A tryptophan on a helix near the C terminus marks the binding site of the target, a DUF433 domain-containing protein from Cyanobacteriota. The site extends along a neighbouring helix to a charged patch nearer the N terminus.

Target sequence: MTLASNEQTAIIRTERGLTIAGTRITLYDVMDYVTAQYPPKFIQGLFDLTEEQINTALAYIEAHRADVEAEYQQVLKEAEELRQYYEEQNRERVARIAAQPPKPGSEAAWEKLRVAKAKRESKV

Starting minibinder, 76 residues: MRFLRRLFATDFGDRDSGLEILEDIEEMVDLDNELLREVVERFASAVRDDADPDDIFYYGYVLRQAMEEVARSRAR

All structures and changes in binding are computed, not measured.

Binder helices 3 and 4 cover the region around target W110, helix 1 lies between target D29 and R83, and helix 2 faces target R16 and R24. Each candidate is made from the template, the best design so far, and compared with it.

M1W/S73A is predicted to reduce affinity for the target. In the template, binder M1 only grazes target Y33, as S73 on helix 4 does target R120. The candidate cannot be placed reliably on the target, so contacts do not explain the loss, and the template is kept.

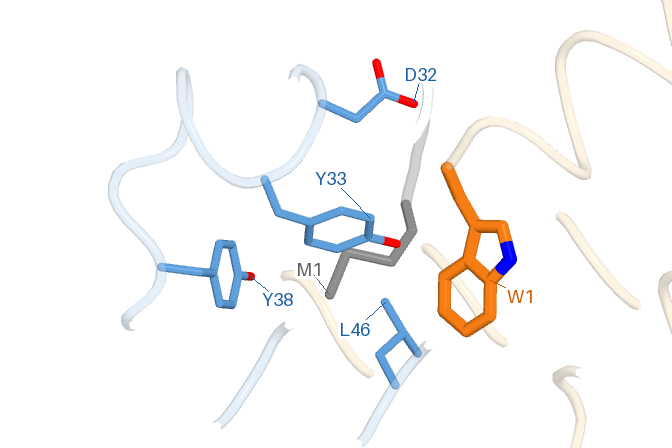
M1W with target D32, Y33, Y38 and L46, showing the old side chain in gray, the new one in orange and target residues in blue. These views use one predicted model apiece and draw its polar contacts as dashes; only those that persist from model to model count as bonds in the text.

The predicted effect of F57Y is that binding gets neither stronger nor weaker. Either ring on binder helix 4 rests against target N90, R93, V94 and I97, suggesting that the added hydroxyl is tolerated but contributes little. F57 is retained.

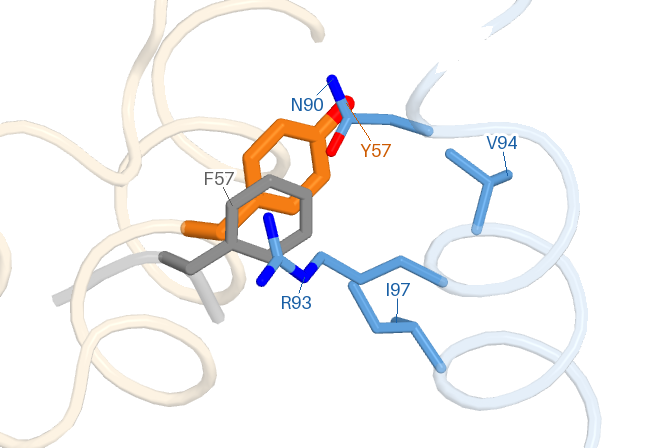
F57Y with target N90, R93, V94 and I97.

The R76E substitution is modelled as neutral with respect to affinity. The binder's last residue makes no lasting target contact with either charge. A salt bridge appears elsewhere, between binder D11 and target R93, without evident benefit, and the mutation is not kept.

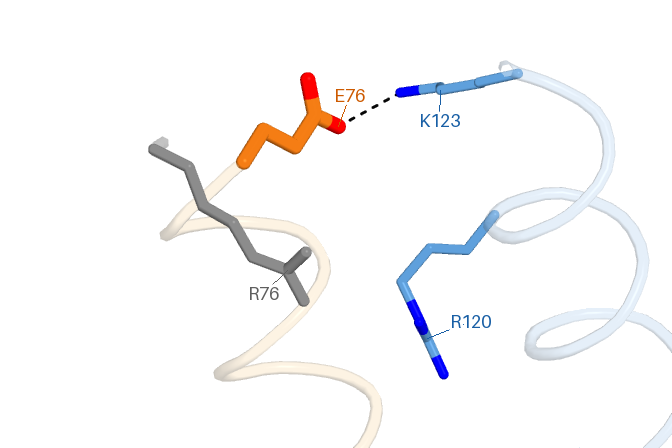
R76E with target R120 and K123.

For F3A/F57Q, the expected result is worse binding. Binder F3 on helix 1 has no steady target partner, whereas F57 covers the stretch from target N90 to I97. No dependable complex emerges, and the pair is dropped. Losing the interface ring is a plausible cause, although F3A could also disturb the binder's fold.

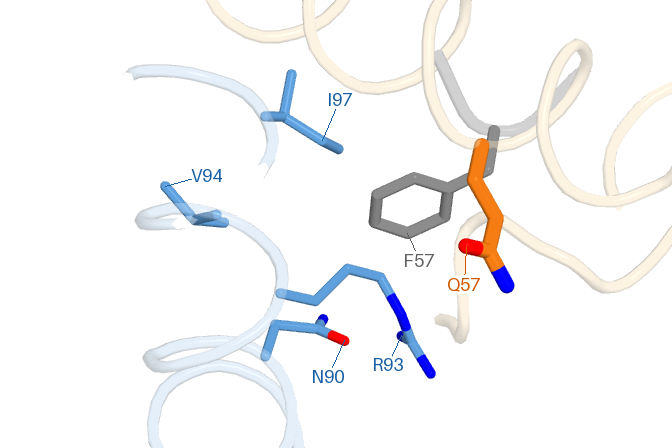
F57Q with target N90, R93, V94 and I97.

E34F/A66S is predicted to preserve affinity. On binder helix 3, F34 trades a salt bridge to target K112 for packing against the same lysine, perhaps an even exchange. On helix 4, S66 skims target L113 much as alanine does. Binder L35 and E38 lose touch with target L113 and A109, respectively. The template is unchanged.

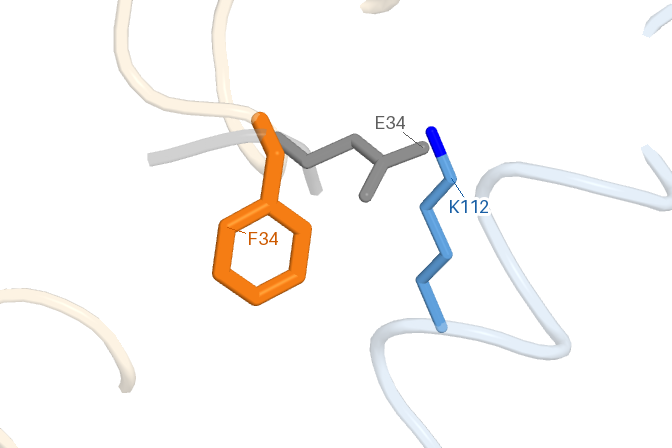
E34F with target K112.

With M1W/D54W, binding is expected to weaken. The mutations replace the peripheral binder M1 and remove the helix 4 carboxylate that pairs with target R93. That salt bridge may matter, but the bound arrangement is uncertain, and M1W also appears in an earlier unfavorable pair. Neither mutation is carried forward.

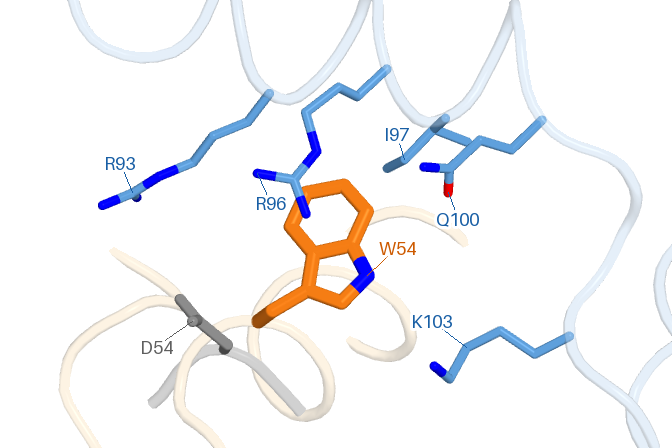
D54W with target R93, R96, I97, Q100 and K103.

The F57I substitution reduces predicted affinity and is rejected. No reliable placement is found for this candidate. Since tyrosine is tolerated here, the surface formed by target N90, R93, V94 and I97 appears to prefer a broad aromatic ring, for which a branched hydrophobic side chain is a poor replacement.

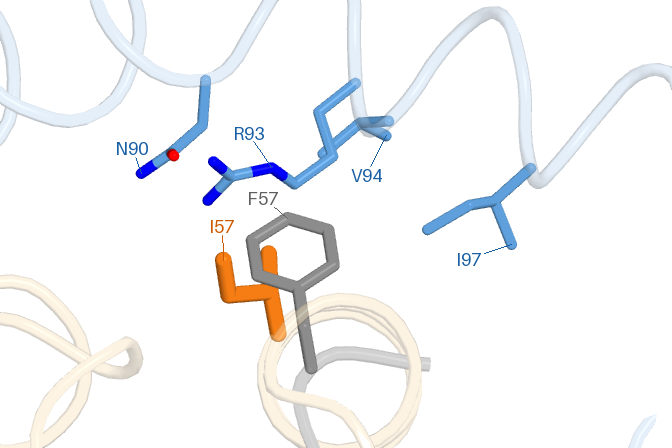
F57I with target N90, R93, V94 and I97.

For A9S, the expected result is no change in binding. Serine on binder helix 1 keeps the contact with target L82 and adds target A79, while binder R2 reaches target D29. Either small side chain seems to fit, and alanine stays.

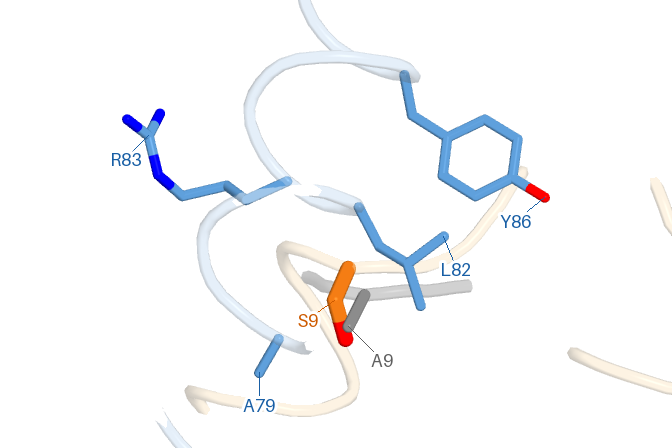
A9S with target A79, L82, R83 and Y86.

Relative to the template, R42F/E69R is predicted to lower affinity. Binder R42 on helix 3 ordinarily hydrogen-bonds to the backbone of target G105, and E69 on helix 4 lies against target L113, A116 and K117 while pairing with R120. Phenylalanine cannot make that hydrogen bond, and arginine would face positive charges. Either could be responsible, but no trustworthy complex is available to inspect. Both are discarded.

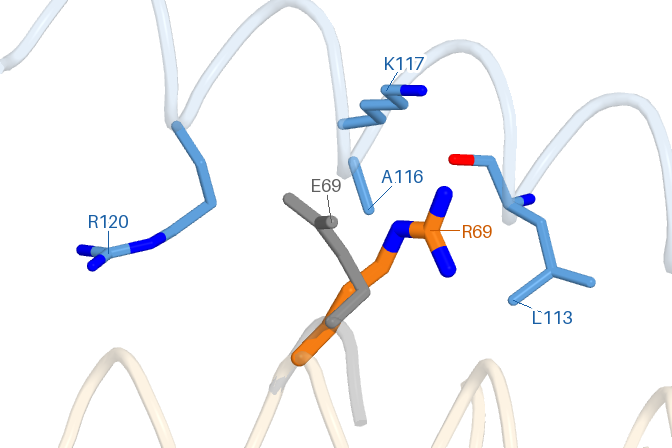
E69R with target L113, A116, K117 and R120.

The expected effect of D55E/Y59F is to leave binding about where it is. On binder helix 4, E55 gives up the salt bridge to target K103, while F59 settles against target S106, which tyrosine only brushes. Binder R2 also shifts from target D32 to a salt bridge with D29. These changes may offset one another, and the template stands.

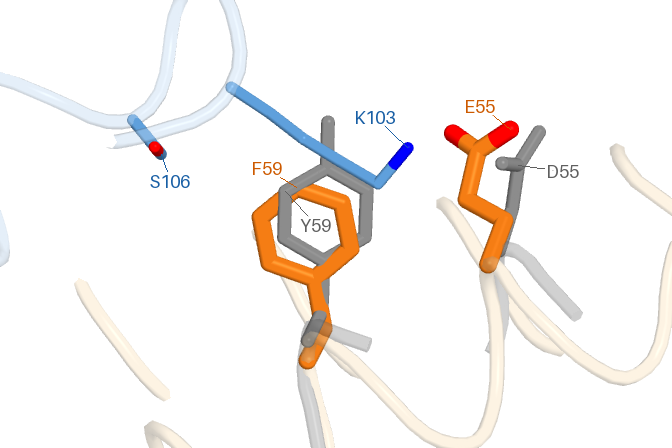
Y59F and D55E with target K103 and S106.

The F12P substitution greatly enhances predicted affinity and enters the template. In the binder loop after helix 1, phenylalanine has no persistent target contact, and proline only just reaches target N90. Farther away, binder Y58 and Y59 both close against target S106. Direct contact hardly explains so large a gain; proline may instead restrict the loop to a shape that seats the helices well.

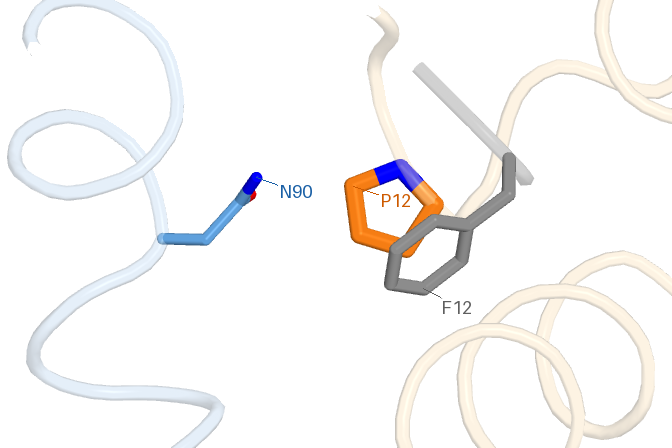
F12P with target N90.

For R42Y/A66E, much worse binding is predicted. Binder Y42 exchanges the hydrogen bond to the target G105 backbone for packing against A109, K112 and L113, and E66 forms a salt bridge with target R120. Meanwhile, binder E34 and L35 lose their hold on target K112. The new contacts may come at the cost of displacing helix 3, and the pair is set aside.

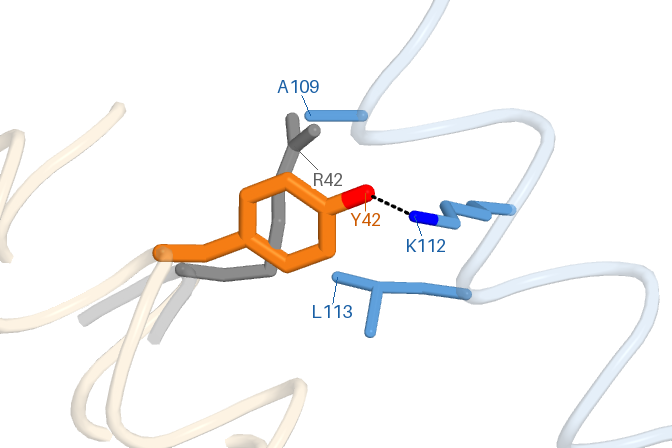
R42Y with target A109, K112 and L113, the old binder superimposed on the new pose.

R2A/V62L is predicted to enhance affinity. Binder R2, which lies against target Y33 in the current template, gives way to an alanine that meets target D29 and hydrogen-bonds through its backbone to D32. On helix 4, L62 stays against target W110, and binder M28 gains a contact with target I25. A closer approach of helix 1 or fuller coverage of the tryptophan could account for the gain. Both mutations join F12P in the template.

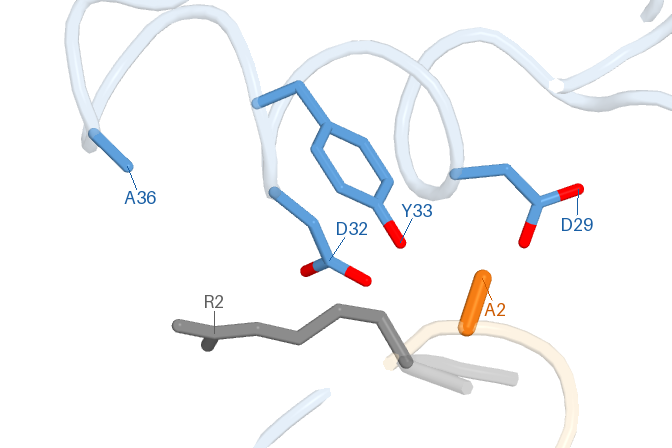
R2A with target D29, D32, Y33 and A36.

Y59M/L62S is expected to give far weaker binding. Binder M59 loses the contact with target S106, and S62 still touches target W110 but offers little nonpolar surface. Neighbouring binder Y58 also loses its hydrogen bonds to target S106 and the K103 backbone. Together the mutations appear to loosen the fit around the tryptophan, and neither is kept.

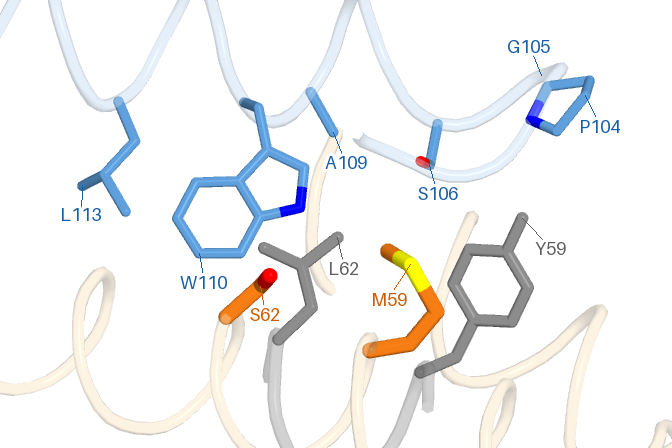
L62S and Y59M with target P104, G105, S106, A109, W110 and L113.

The E27R/L62Y substitutions sharply reduce computed affinity. On binder helix 2, E27 lies against target T23 and R24 and hydrogen-bonds to the R24 backbone, whereas R27 merely skims target L46. Y62 reaches target I97, W110 and L113, but binder Y61 loses W110, and Y58 and Y59 lose contacts with target S106. Crowding by the ring, positive charge near target R24, or both may be responsible. The template is retained.

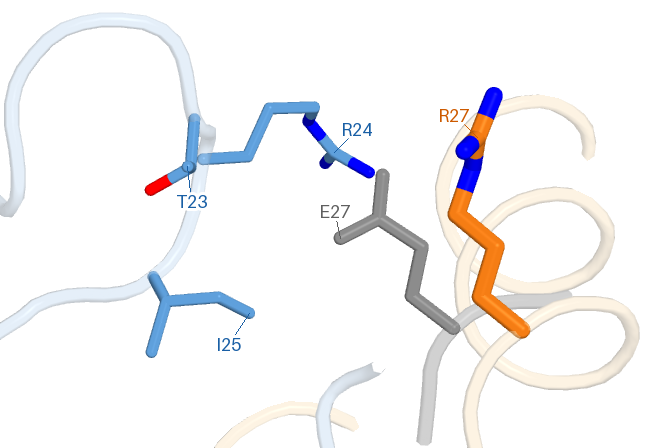
E27R with target T23, R24 and I25.

For R6L/E27S, the prediction is much worse binding. Binder R6 on helix 1 forms a salt bridge with target D29 and a hydrogen bond to the R24 backbone, while leucine finds no stable partner. S27 keeps only glancing contact with target R24, I25 and F47. The loss of polar interactions at this patch is a plausible cause, and the pair is rejected.

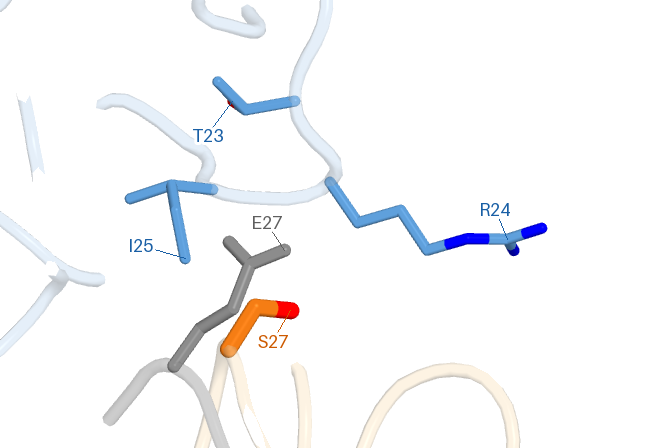
E27S with target T23, R24 and I25.

M28F/L62F is predicted to reduce affinity. On binder helix 2, F28 adds target D29 and F47 to the existing I25 contact, and F62 spreads from target W110 to A109 and L113. As in the candidate containing L62Y, binder Y58 and Y59 lose contacts with target S106, suggesting that a ring at position 62 displaces its neighbours. F28 may also contribute, and neither is adopted.

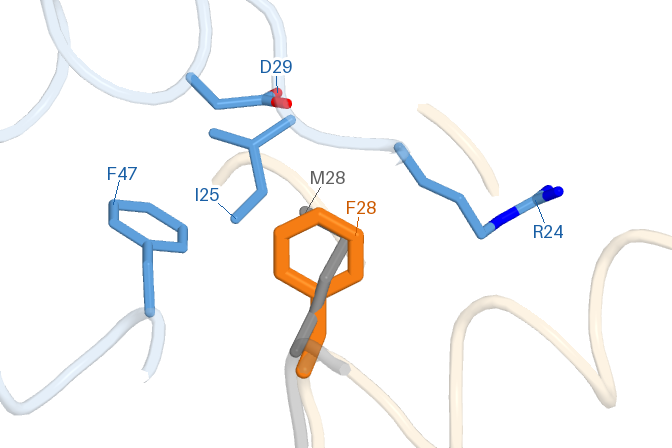
M28F with target R24, I25, D29 and F47.

With E27S alone, binding is expected to be neither stronger nor weaker, and the template stays. Serine loses the hydrogen bond to the target R24 backbone, while binder M28 gains a contact with target F47. The glutamate thus appears dispensable, which points to R6L as the main cause of the large loss with R6L/E27S.

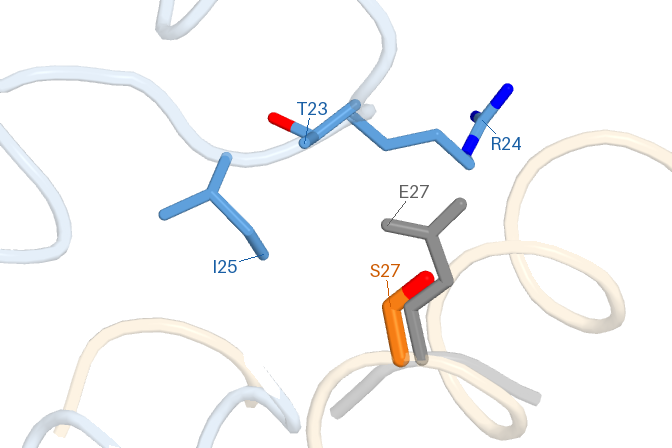
E27S as a single mutation, with target T23, R24 and I25.

The best design in the series is R2A/F12P/V62L, which has a confidently modelled interface and is predicted to bind far better than the starting design.

Final sequence: MAFLRRLFATDPGDRDSGLEILEDIEEMVDLDNELLREVVERFASAVRDDADPDDIFYYGYLLRQAMEEVARSRAR

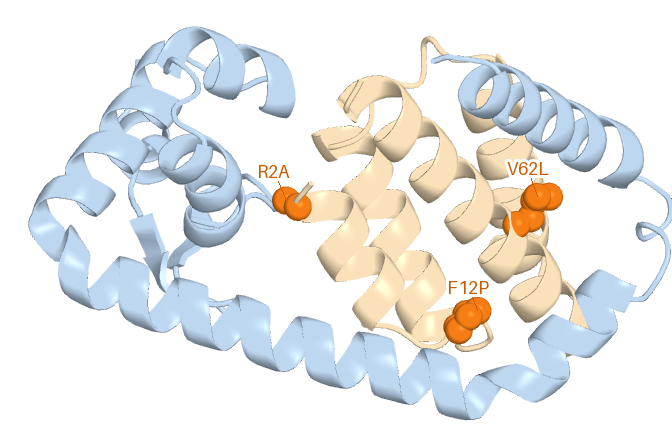
The whole final complex, with the target in pale blue, the binder in pale orange and the side chains changed by R2A/F12P/V62L as orange spheres.

The predictions favor a binder whose helix 4 presents a closely fitted, largely aromatic face to target V94, I97 and W110. Binder position 57 is best served by phenylalanine or tyrosine, Y58 and Y61 flank the tryptophan, and Y58 and Y59 engage target S106. Position 62 appears to suit a medium aliphatic side chain such as leucine more than serine or a ring, although every change there comes with a second mutation. Proline at loop position 12 gives the clearest single benefit despite little direct contact.

Around this core, the favored design matches the target's charges. Binder R5 and R6 face target D29 and D32, with the best evidence for R6, and E20, E23 and D24 face the patch of target R16 and R24. Binder E38, D54 and E69 pair with target K112, R93 and R120, while R42 bonds to the target G105 backbone, though none of these is tested alone. Small residues fit at binder positions 2, 9 and 27. The predictions argue against removing R6 or the ring at position 57, and against adding bulk that gains local contacts while displacing those around target S106, W110 and K112.